Side-chain replacements in a nanobody against a transposase domain

The target was the transposase IS30-like HTH domain-containing protein from Eubacteriales.

Target sequence: MLLKDKQAIEALRKENYSYACIAKTLGLSPNTVKSICRRNGYVPKQEFKTKAEKSVLQICKNCGRILDCSNSHKKYFCCDACRIEWWKNVRRKGK

Starting nanobody, numbered sequentially like the target: DVQLVESGGGLVQPGGSLRLSCAASESIYLSGNMAWYRQGPGEQRELVAVILSAGVPFYADSVKGRFTISRDNAKNMVYLLMSNLRPEDTAVYYCNRNYLGPWGQGTQVTVSS

This is the structural model for those sequences.
């Protein structure tokens, strides 16, 4: 476990990301993330006390904005303009 | 708003390495994600890598395993370490927060024998 992994776990947990989401994002097991958080007292910020945990951390492939994704549907783009622009670039480079 | 200055570009041979730097005003280190983009002649600007405020990186598929994005919030710096460079990596490289302007002048990277 690298020191930078503990720092990333802390930052993501404070922003109310679930153990499972943090684990998937960092390539760690959920049990490892949970153990680190419990041992070190990493908890969501007070402002999230009444809010559901964030279960997905994905970014728009075109612009890099964080996406609001449900656990049943993956998003790759924040809007149609980004999707169209990205595929134009892929087609151009692939040919 | 935030002023961003890219540097570190140059002419390198295929397989070579470069480290790009993005110097930011003090206010940017508090506010969020940073990204590197690139644009070849006559092409649209494309996302290369993103680093979240939490230090979590994301990469375009074309650069995974060759490029490393990092940030130093104390110095208001973002870096892109490019390794195993290929001719198709030739572009002007830009850093920005969220694909929104204004864009800096960028830094030219040319990969050619």
């Amino acid at each position: 476990m690298l020191l930078k992994d503990k720092q990333a776990i802390e930052a993501l947990r404070k922003e109310n990301y679930s153990y499972a989401c943090i684990a998937k994002t960092l390539g760690l097991s959920p049990n490892t993330v949970k153990s680190i958080c419990r041992r070190n007292g990493y908890v969501p910020k007070q402002e999230f006390k009444t809010k559901a945990e964030k279960s997905v951390l994905q970014i728009c492939k075109n612009c890099g904005r964080i996406l609001d994704c449900s656990n049943s549907h993956k998003k790759y783009f924040c809007c149609d303009a980004c999707r169209i622009e990205w595929w134009k670039n892929v087609r151009r480079k692939g040919k | 708003d935030v002023q961003l200055v890219e540097s570190g570009g140059g002419l390198v041979q295929p397989g070579g390495s470069l480290r790009l730097s993005c110097a930011a005003s003090e206010s940017i280190y508090l506010s969020g994600n940073m990204a590197w983009y690139r644009q070849g002649p006559g092409e649209q600007r494309e996302l290369v890598a993103v680093i979240l405020s939490a230090g979590v990186p994301f990469y375009a598929d074309s650069v995974k395993g060759r490029f490393t994005i990092s940030r130093d919030n104390a110095k208001n710096m973002v870096y892109l370490l490019m390794s195993n460079l290929r001719p198709e990596d030739t572009a002007v490289y830009y850093c920005n927060r969220n694909y929104l302007g204004p864009w800096g002048q960028g830094t030219q990277v040319t990969v050619s024998s």

All structures and effects on binding described here were computed, and none was measured.

The first candidate, with methionine in place of Leu100 in the nanobody's CDR3, was predicted to bind better. Leucine had only grazed Arg65, in a loop of the target, and methionine did the same, so the contacts did not explain the gain. This candidate became the working design.

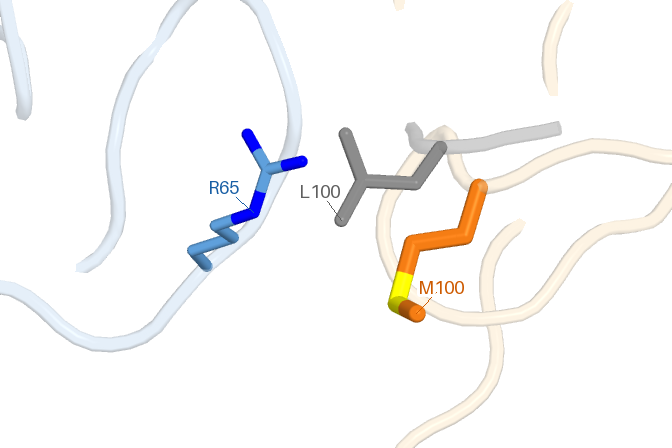
Methionine (orange, the new side chain) in place of Leu100 (gray, the old one), beside target Arg65 (blue). Only one of the repeated predictions is pictured each time, with dashes for its possible hydrogen bonds; the description keeps to bonds found in a majority of the models.

Lysine in place of Asn98, also in CDR3, was predicted to bind far more weakly. The asparagine had rested against target Arg65 and hydrogen-bonded to it through the backbone. With lysine, the nanobody could not be placed reliably on the target. A long, positive side chain may have been a poor neighbor for the arginine in both size and charge.

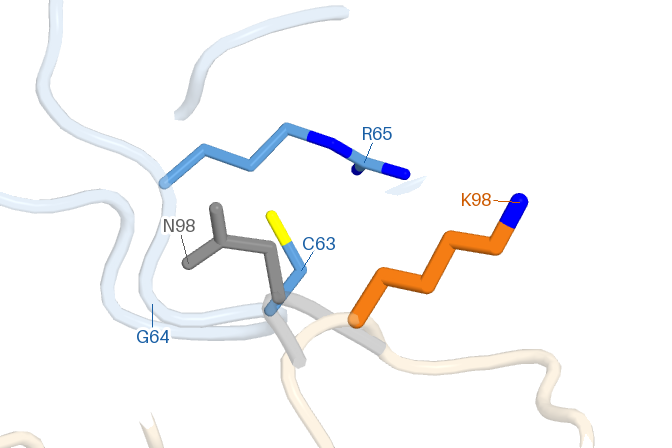
Lysine in place of Asn98, overlaid on the earlier pose near target Cys63, Gly64 and Arg65.

Tyrosine in place of Leu52, in CDR2, was predicted to destabilize the complex severely. Leucine had lain against target Leu57 and Ile66, a natural match of aliphatic side chains. The variant had no dependable binding arrangement, which suggested that this hydrophobic patch could not accommodate a larger, rigid ring with a polar tip.

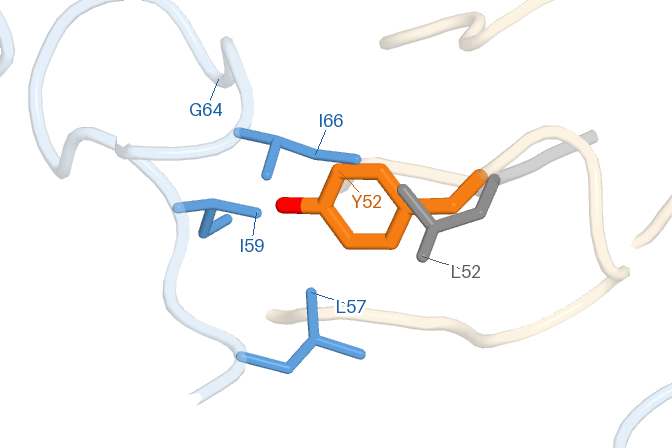
Tyrosine in place of Leu52, overlaid on the earlier pose near target Leu57 and Ile66.

With valine in place of Tyr99 in CDR3, the nanobody was predicted to bind much worse. Tyrosine had both leaned on target Cys63 and hydrogen-bonded to Glu85 in a target helix. Valine is short and has no side-chain donor, so it presumably could not do both jobs, and the modelled orientation became uncertain.

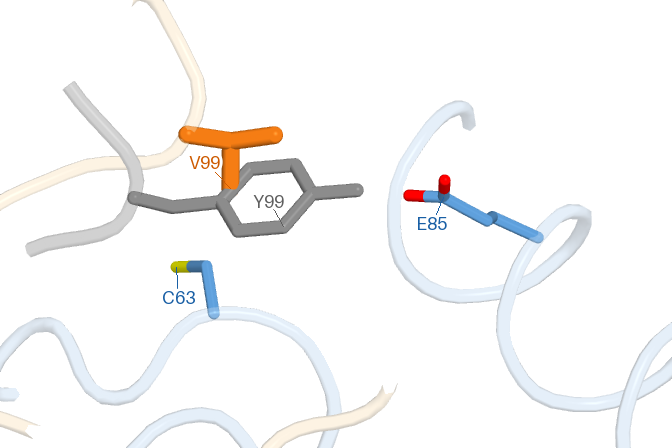
Valine in place of Tyr99, overlaid on the earlier pose near target Cys63 and Glu85.

Glutamine in place of Asn98 was predicted to bind far more weakly. It kept the amide and added only a methylene group, yet no trustworthy complex emerged. Since glutamine is neutral, charge repulsion could not be the whole story at this position, and a close fit against target Arg65 seemed more likely to matter.

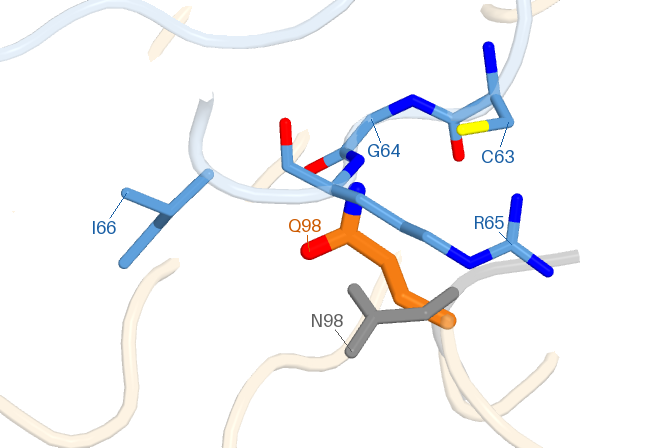
Glutamine in place of Asn98, overlaid on the earlier pose beside target residues Cys63 to Ile66.

The next candidate combined glycine in place of Ile28, in CDR1, with phenylalanine in place of Tyr99, and was predicted to destabilize the complex greatly. Its position on the target was unresolved. Ile28 had made no lasting contact, whereas phenylalanine lacked the hydroxyl that had reached target Glu85. That made position 99 the likelier cause, although this pair alone could not separate the two effects.

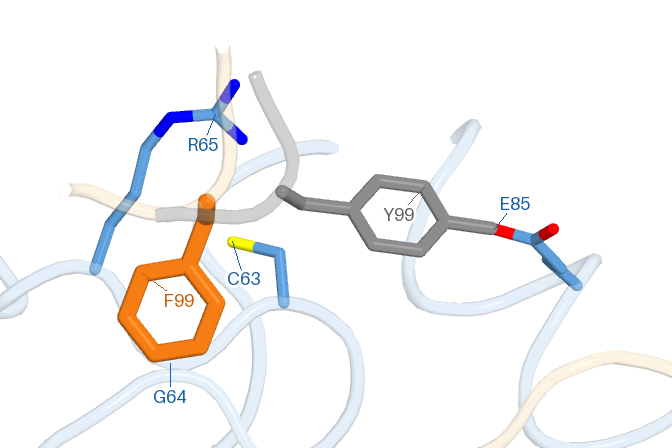
Phenylalanine in place of Tyr99, overlaid on the earlier pose near target Cys63 and Glu85.

Threonine in place of Asn98 was predicted to bind much worse. Though small and polar, it too left the nanobody without a well-defined placement. Threonine branches next to the backbone and favors different conformations from asparagine, so the original residue may have suited both the space beside target Arg65 and the shape of its own loop.

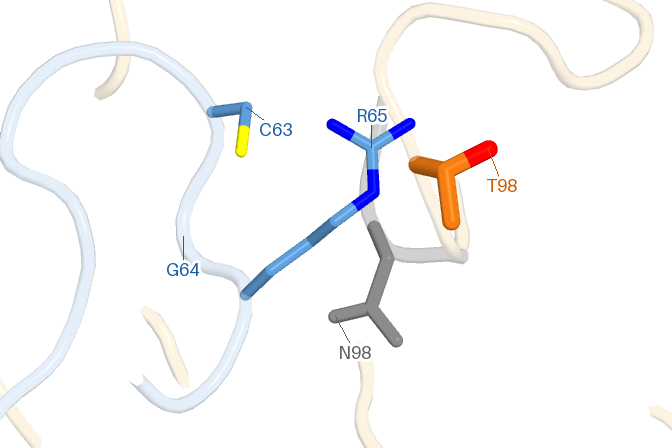
Threonine in place of Asn98, overlaid on the earlier pose near target Gly64 and Arg65.

A candidate with tryptophan in place of Phe58, in CDR2, and lysine in place of Tyr99 was predicted to bind worse. Phenylalanine had covered target Leu57 and Ile59, but tryptophan met only Ile59, which in turn lost its contact with the nanobody's Val50. Lysine stayed against target Cys63, formed a salt bridge with Glu85, and touched and hydrogen-bonded to Asn62. The nanobody's framework residue Gln44 also engaged target Asn89. Poorer hydrophobic packing may have outweighed these polar gains, but neither replacement could be assigned the loss from this result alone.

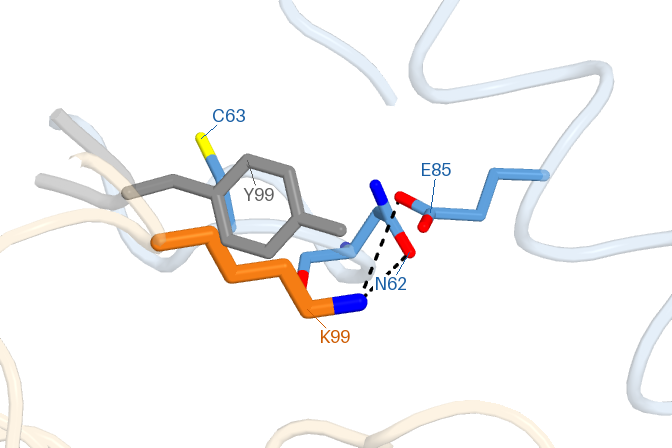
Lysine in place of Tyr99, with target Asn62, Cys63 and Glu85.

Tyrosine in place of Asn98 together with arginine in place of Tyr99 was predicted to bind far more weakly. The model was too uncertain to show whether the contacts with target Arg65, Cys63 and Glu85 survived. Arginine can in principle pair with glutamate, but it could not be judged here, because every earlier departure from Asn98 had been costly on its own.

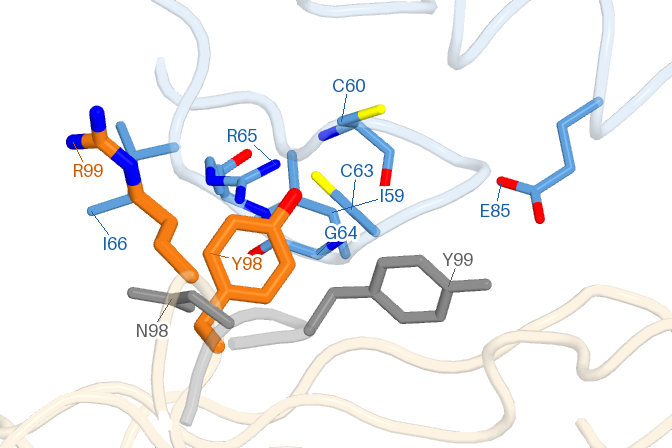
Tyrosine in place of Asn98 and arginine in place of Tyr99, overlaid on the earlier pose near target Cys63, Arg65 and Glu85.

Proline in place of Val56, in CDR2, was predicted to destabilize the complex. Valine had brushed Ala8, Leu12, Thr25 and Leu26 on the target's helices, while proline settled against Thr25. The nanobody's Ala54 and Phe58 gained contacts with target Ala8 and Gln58, respectively, and its Arg38 moved away from the like-charged target Lys93. However, Val50 lost target Gly64, and Tyr99 lost its hydrogen bond to Glu85. Proline's constrained backbone may have shifted the whole nanobody at the expense of more valuable interactions.

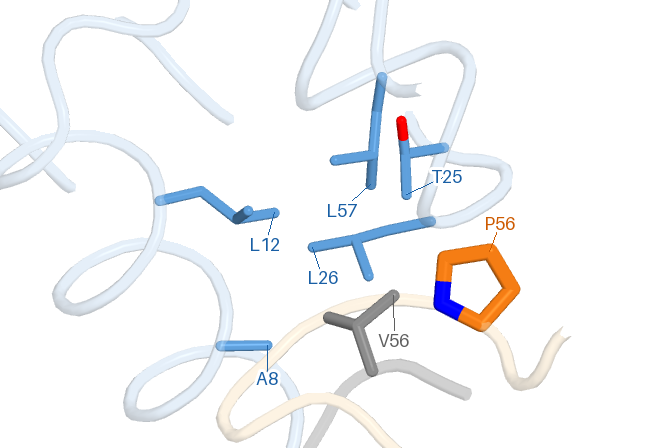
Proline in place of Val56, with target Ala8, Leu12, Thr25 and Leu26.

Lysine in place of Tyr99, this time alone, was predicted to bind more tightly. It preserved the contact with target Cys63, exchanged the hydrogen bond to Glu85 for a salt bridge, and added a hydrogen bond to Asn62. A hydrocarbon stem ending in a positive donor appeared well suited to these partners. The result also implicated Trp58 in the earlier paired loss. Lys99 joined Met100 in the working design.

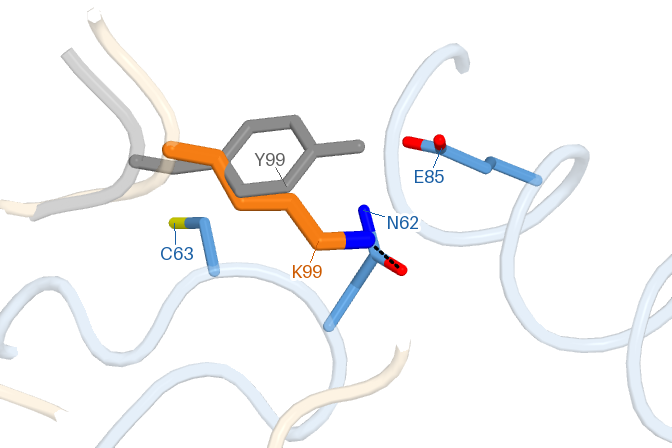
Lysine in place of Tyr99, shown with target Asn62, Cys63 and Glu85.

With aspartate in place of Leu52, the nanobody was predicted to bind far worse. No reliable arrangement was found for it. Holding a carboxylate against target Leu57 and Ile66 would strip away its water without supplying a polar partner, a plausible reason for the loss.

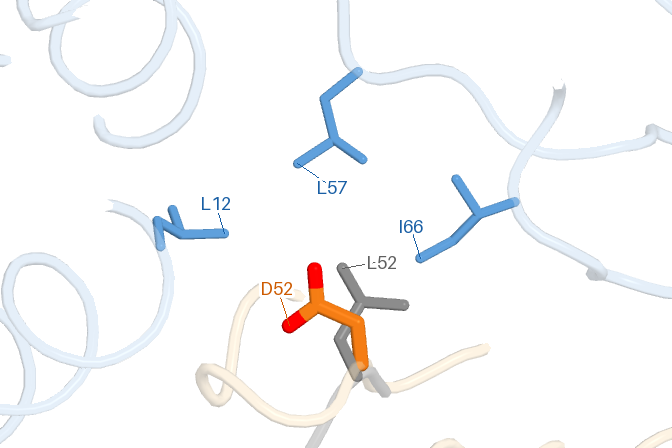
Aspartate in place of Leu52, overlaid on the earlier pose near target Leu12, Leu57 and Ile66.

Glutamine in place of Leu52 and tyrosine in place of Phe58 were together predicted to destabilize the complex severely. Both brought polar groups toward the hydrophobic surface of target Leu57, Ile59 and Ile66, and the nanobody's placement became doubtful. Either or both could have been responsible.

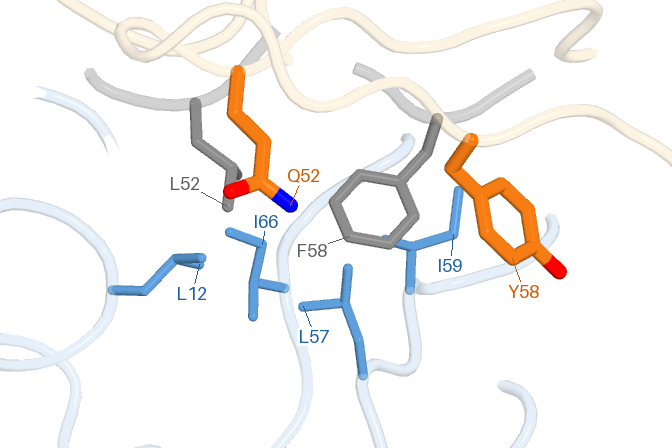
Glutamine in place of Leu52 and tyrosine in place of Phe58, with target Leu57, Ile59 and Ile66.

Glycine in place of Ile28, on its own, was predicted to bind about as well as the working design. Neither residue touched the target consistently. Elsewhere, the nanobody's Gln44 met target Asn89 and Lys99 gained a hydrogen bond to the backbone of target Asn62, while framework Glu43 lost its salt bridge to target Lys93. These shifts seemed to balance, and the replacement was not kept.

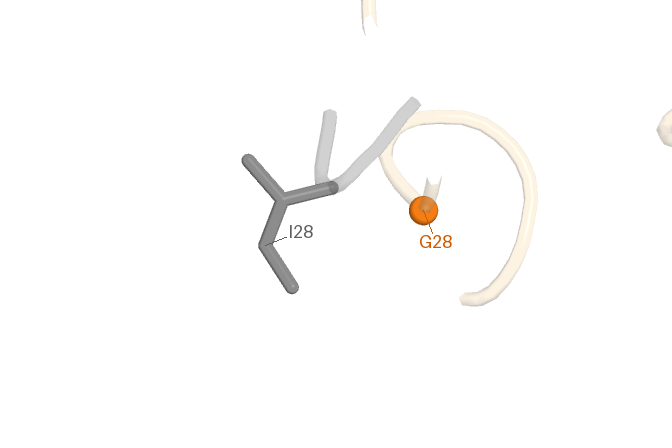
Glycine in place of Ile28, with no target residue close enough to be drawn.

Phenylalanine in place of Lys99 was predicted to bind much more weakly. The ring could form neither the salt bridge to target Glu85 nor the hydrogen bond to Asn62, and the complex was poorly defined. Taken with the valine and tyrosine results, this suggested that position 99 needed a donor able to reach the glutamate, and that hydrophobic contact with Cys63 was not enough.

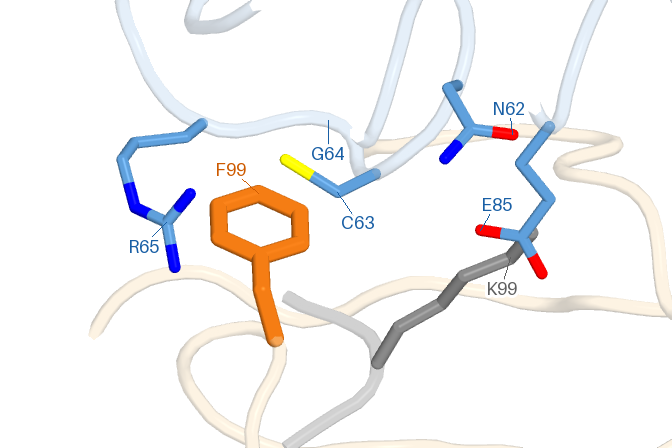
Phenylalanine in place of Lys99, overlaid on the earlier pose near target Asn62, Cys63 and Glu85.

Alanine in place of Leu52 combined with leucine in place of Phe58 was predicted to bind far worse. Both side chains remained nonpolar, but both were smaller, and no convincing binding mode remained. Their separate effects were unknown, though together they probably left target Leu57, Ile59 and Ile66 insufficiently covered.

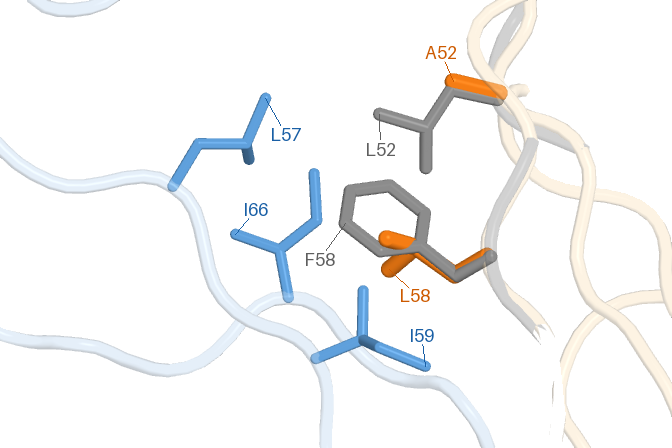
Alanine in place of Leu52 and leucine in place of Phe58, overlaid on the earlier pose near target Leu57, Ile59 and Ile66.

Glycine in place of Ile28 with glutamate in place of Met100 was predicted to stabilize the complex. Where methionine had merely skimmed target Arg65, glutamate formed a salt bridge with it. Gly28 still made no persistent contact, while the nanobody's Gln44 gained target Asn89 and its Val50 lost Gly64. Because glycine alone had made little difference, the new charge pair was the probable source of the gain. Both replacements entered the working design.

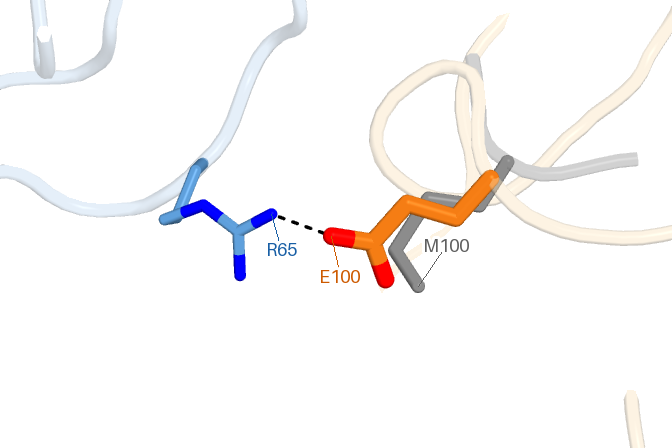
Glutamate in place of Met100, beside target Arg65.

This candidate, carrying Gly28, Lys99 and Glu100, was the best overall. It was predicted to bind far more tightly than the starting nanobody, although its interface was modelled with only moderate confidence.

Final sequence: DVQLVESGGGLVQPGGSLRLSCAASESGYLSGNMAWYRQGPGEQRELVAVILSAGVPFYADSVKGRFTISRDNAKNMVYLLMSNLRPEDTAVYYCNRNKEGPWGQGTQVTVSS

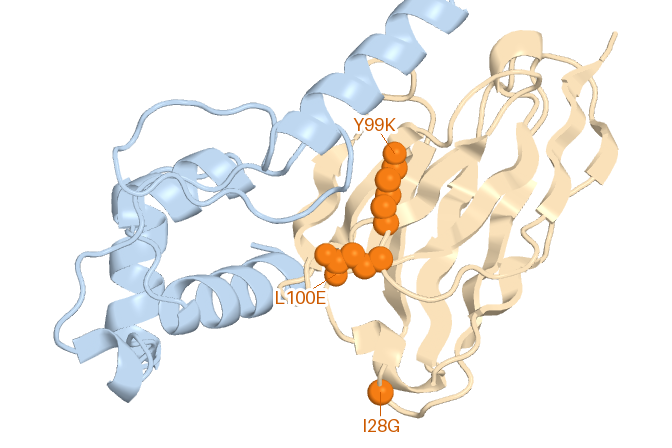
The final complex, with the target in pale blue, the nanobody in pale orange and the side chains that differ from the start as orange spheres.

Against this target, the predictions favored closely fitted hydrophobic contacts alongside complementary charges. In CDR2, they favored Leu52 and Phe58 over target Leu57, Ile59 and Ile66, supported by Val50. In CDR3, they favored asparagine at 98 against target Arg65, a long positive donor at 99 to reach Asn62 and Glu85 while resting on Cys63, and an acidic side chain at 100 to pair with Arg65. Framework contacts, including Tyr37 and Leu47 at target Cys63 and Glu46 at target Lys93, were present in both the starting and final models but went untested, and position 28 appeared to matter little. The changes to avoid, on these predictions, were replacing Asn98, putting a purely nonpolar side chain at 99, introducing proline at 56, and altering the size or polarity of the hydrophobic pair at 52 and 58.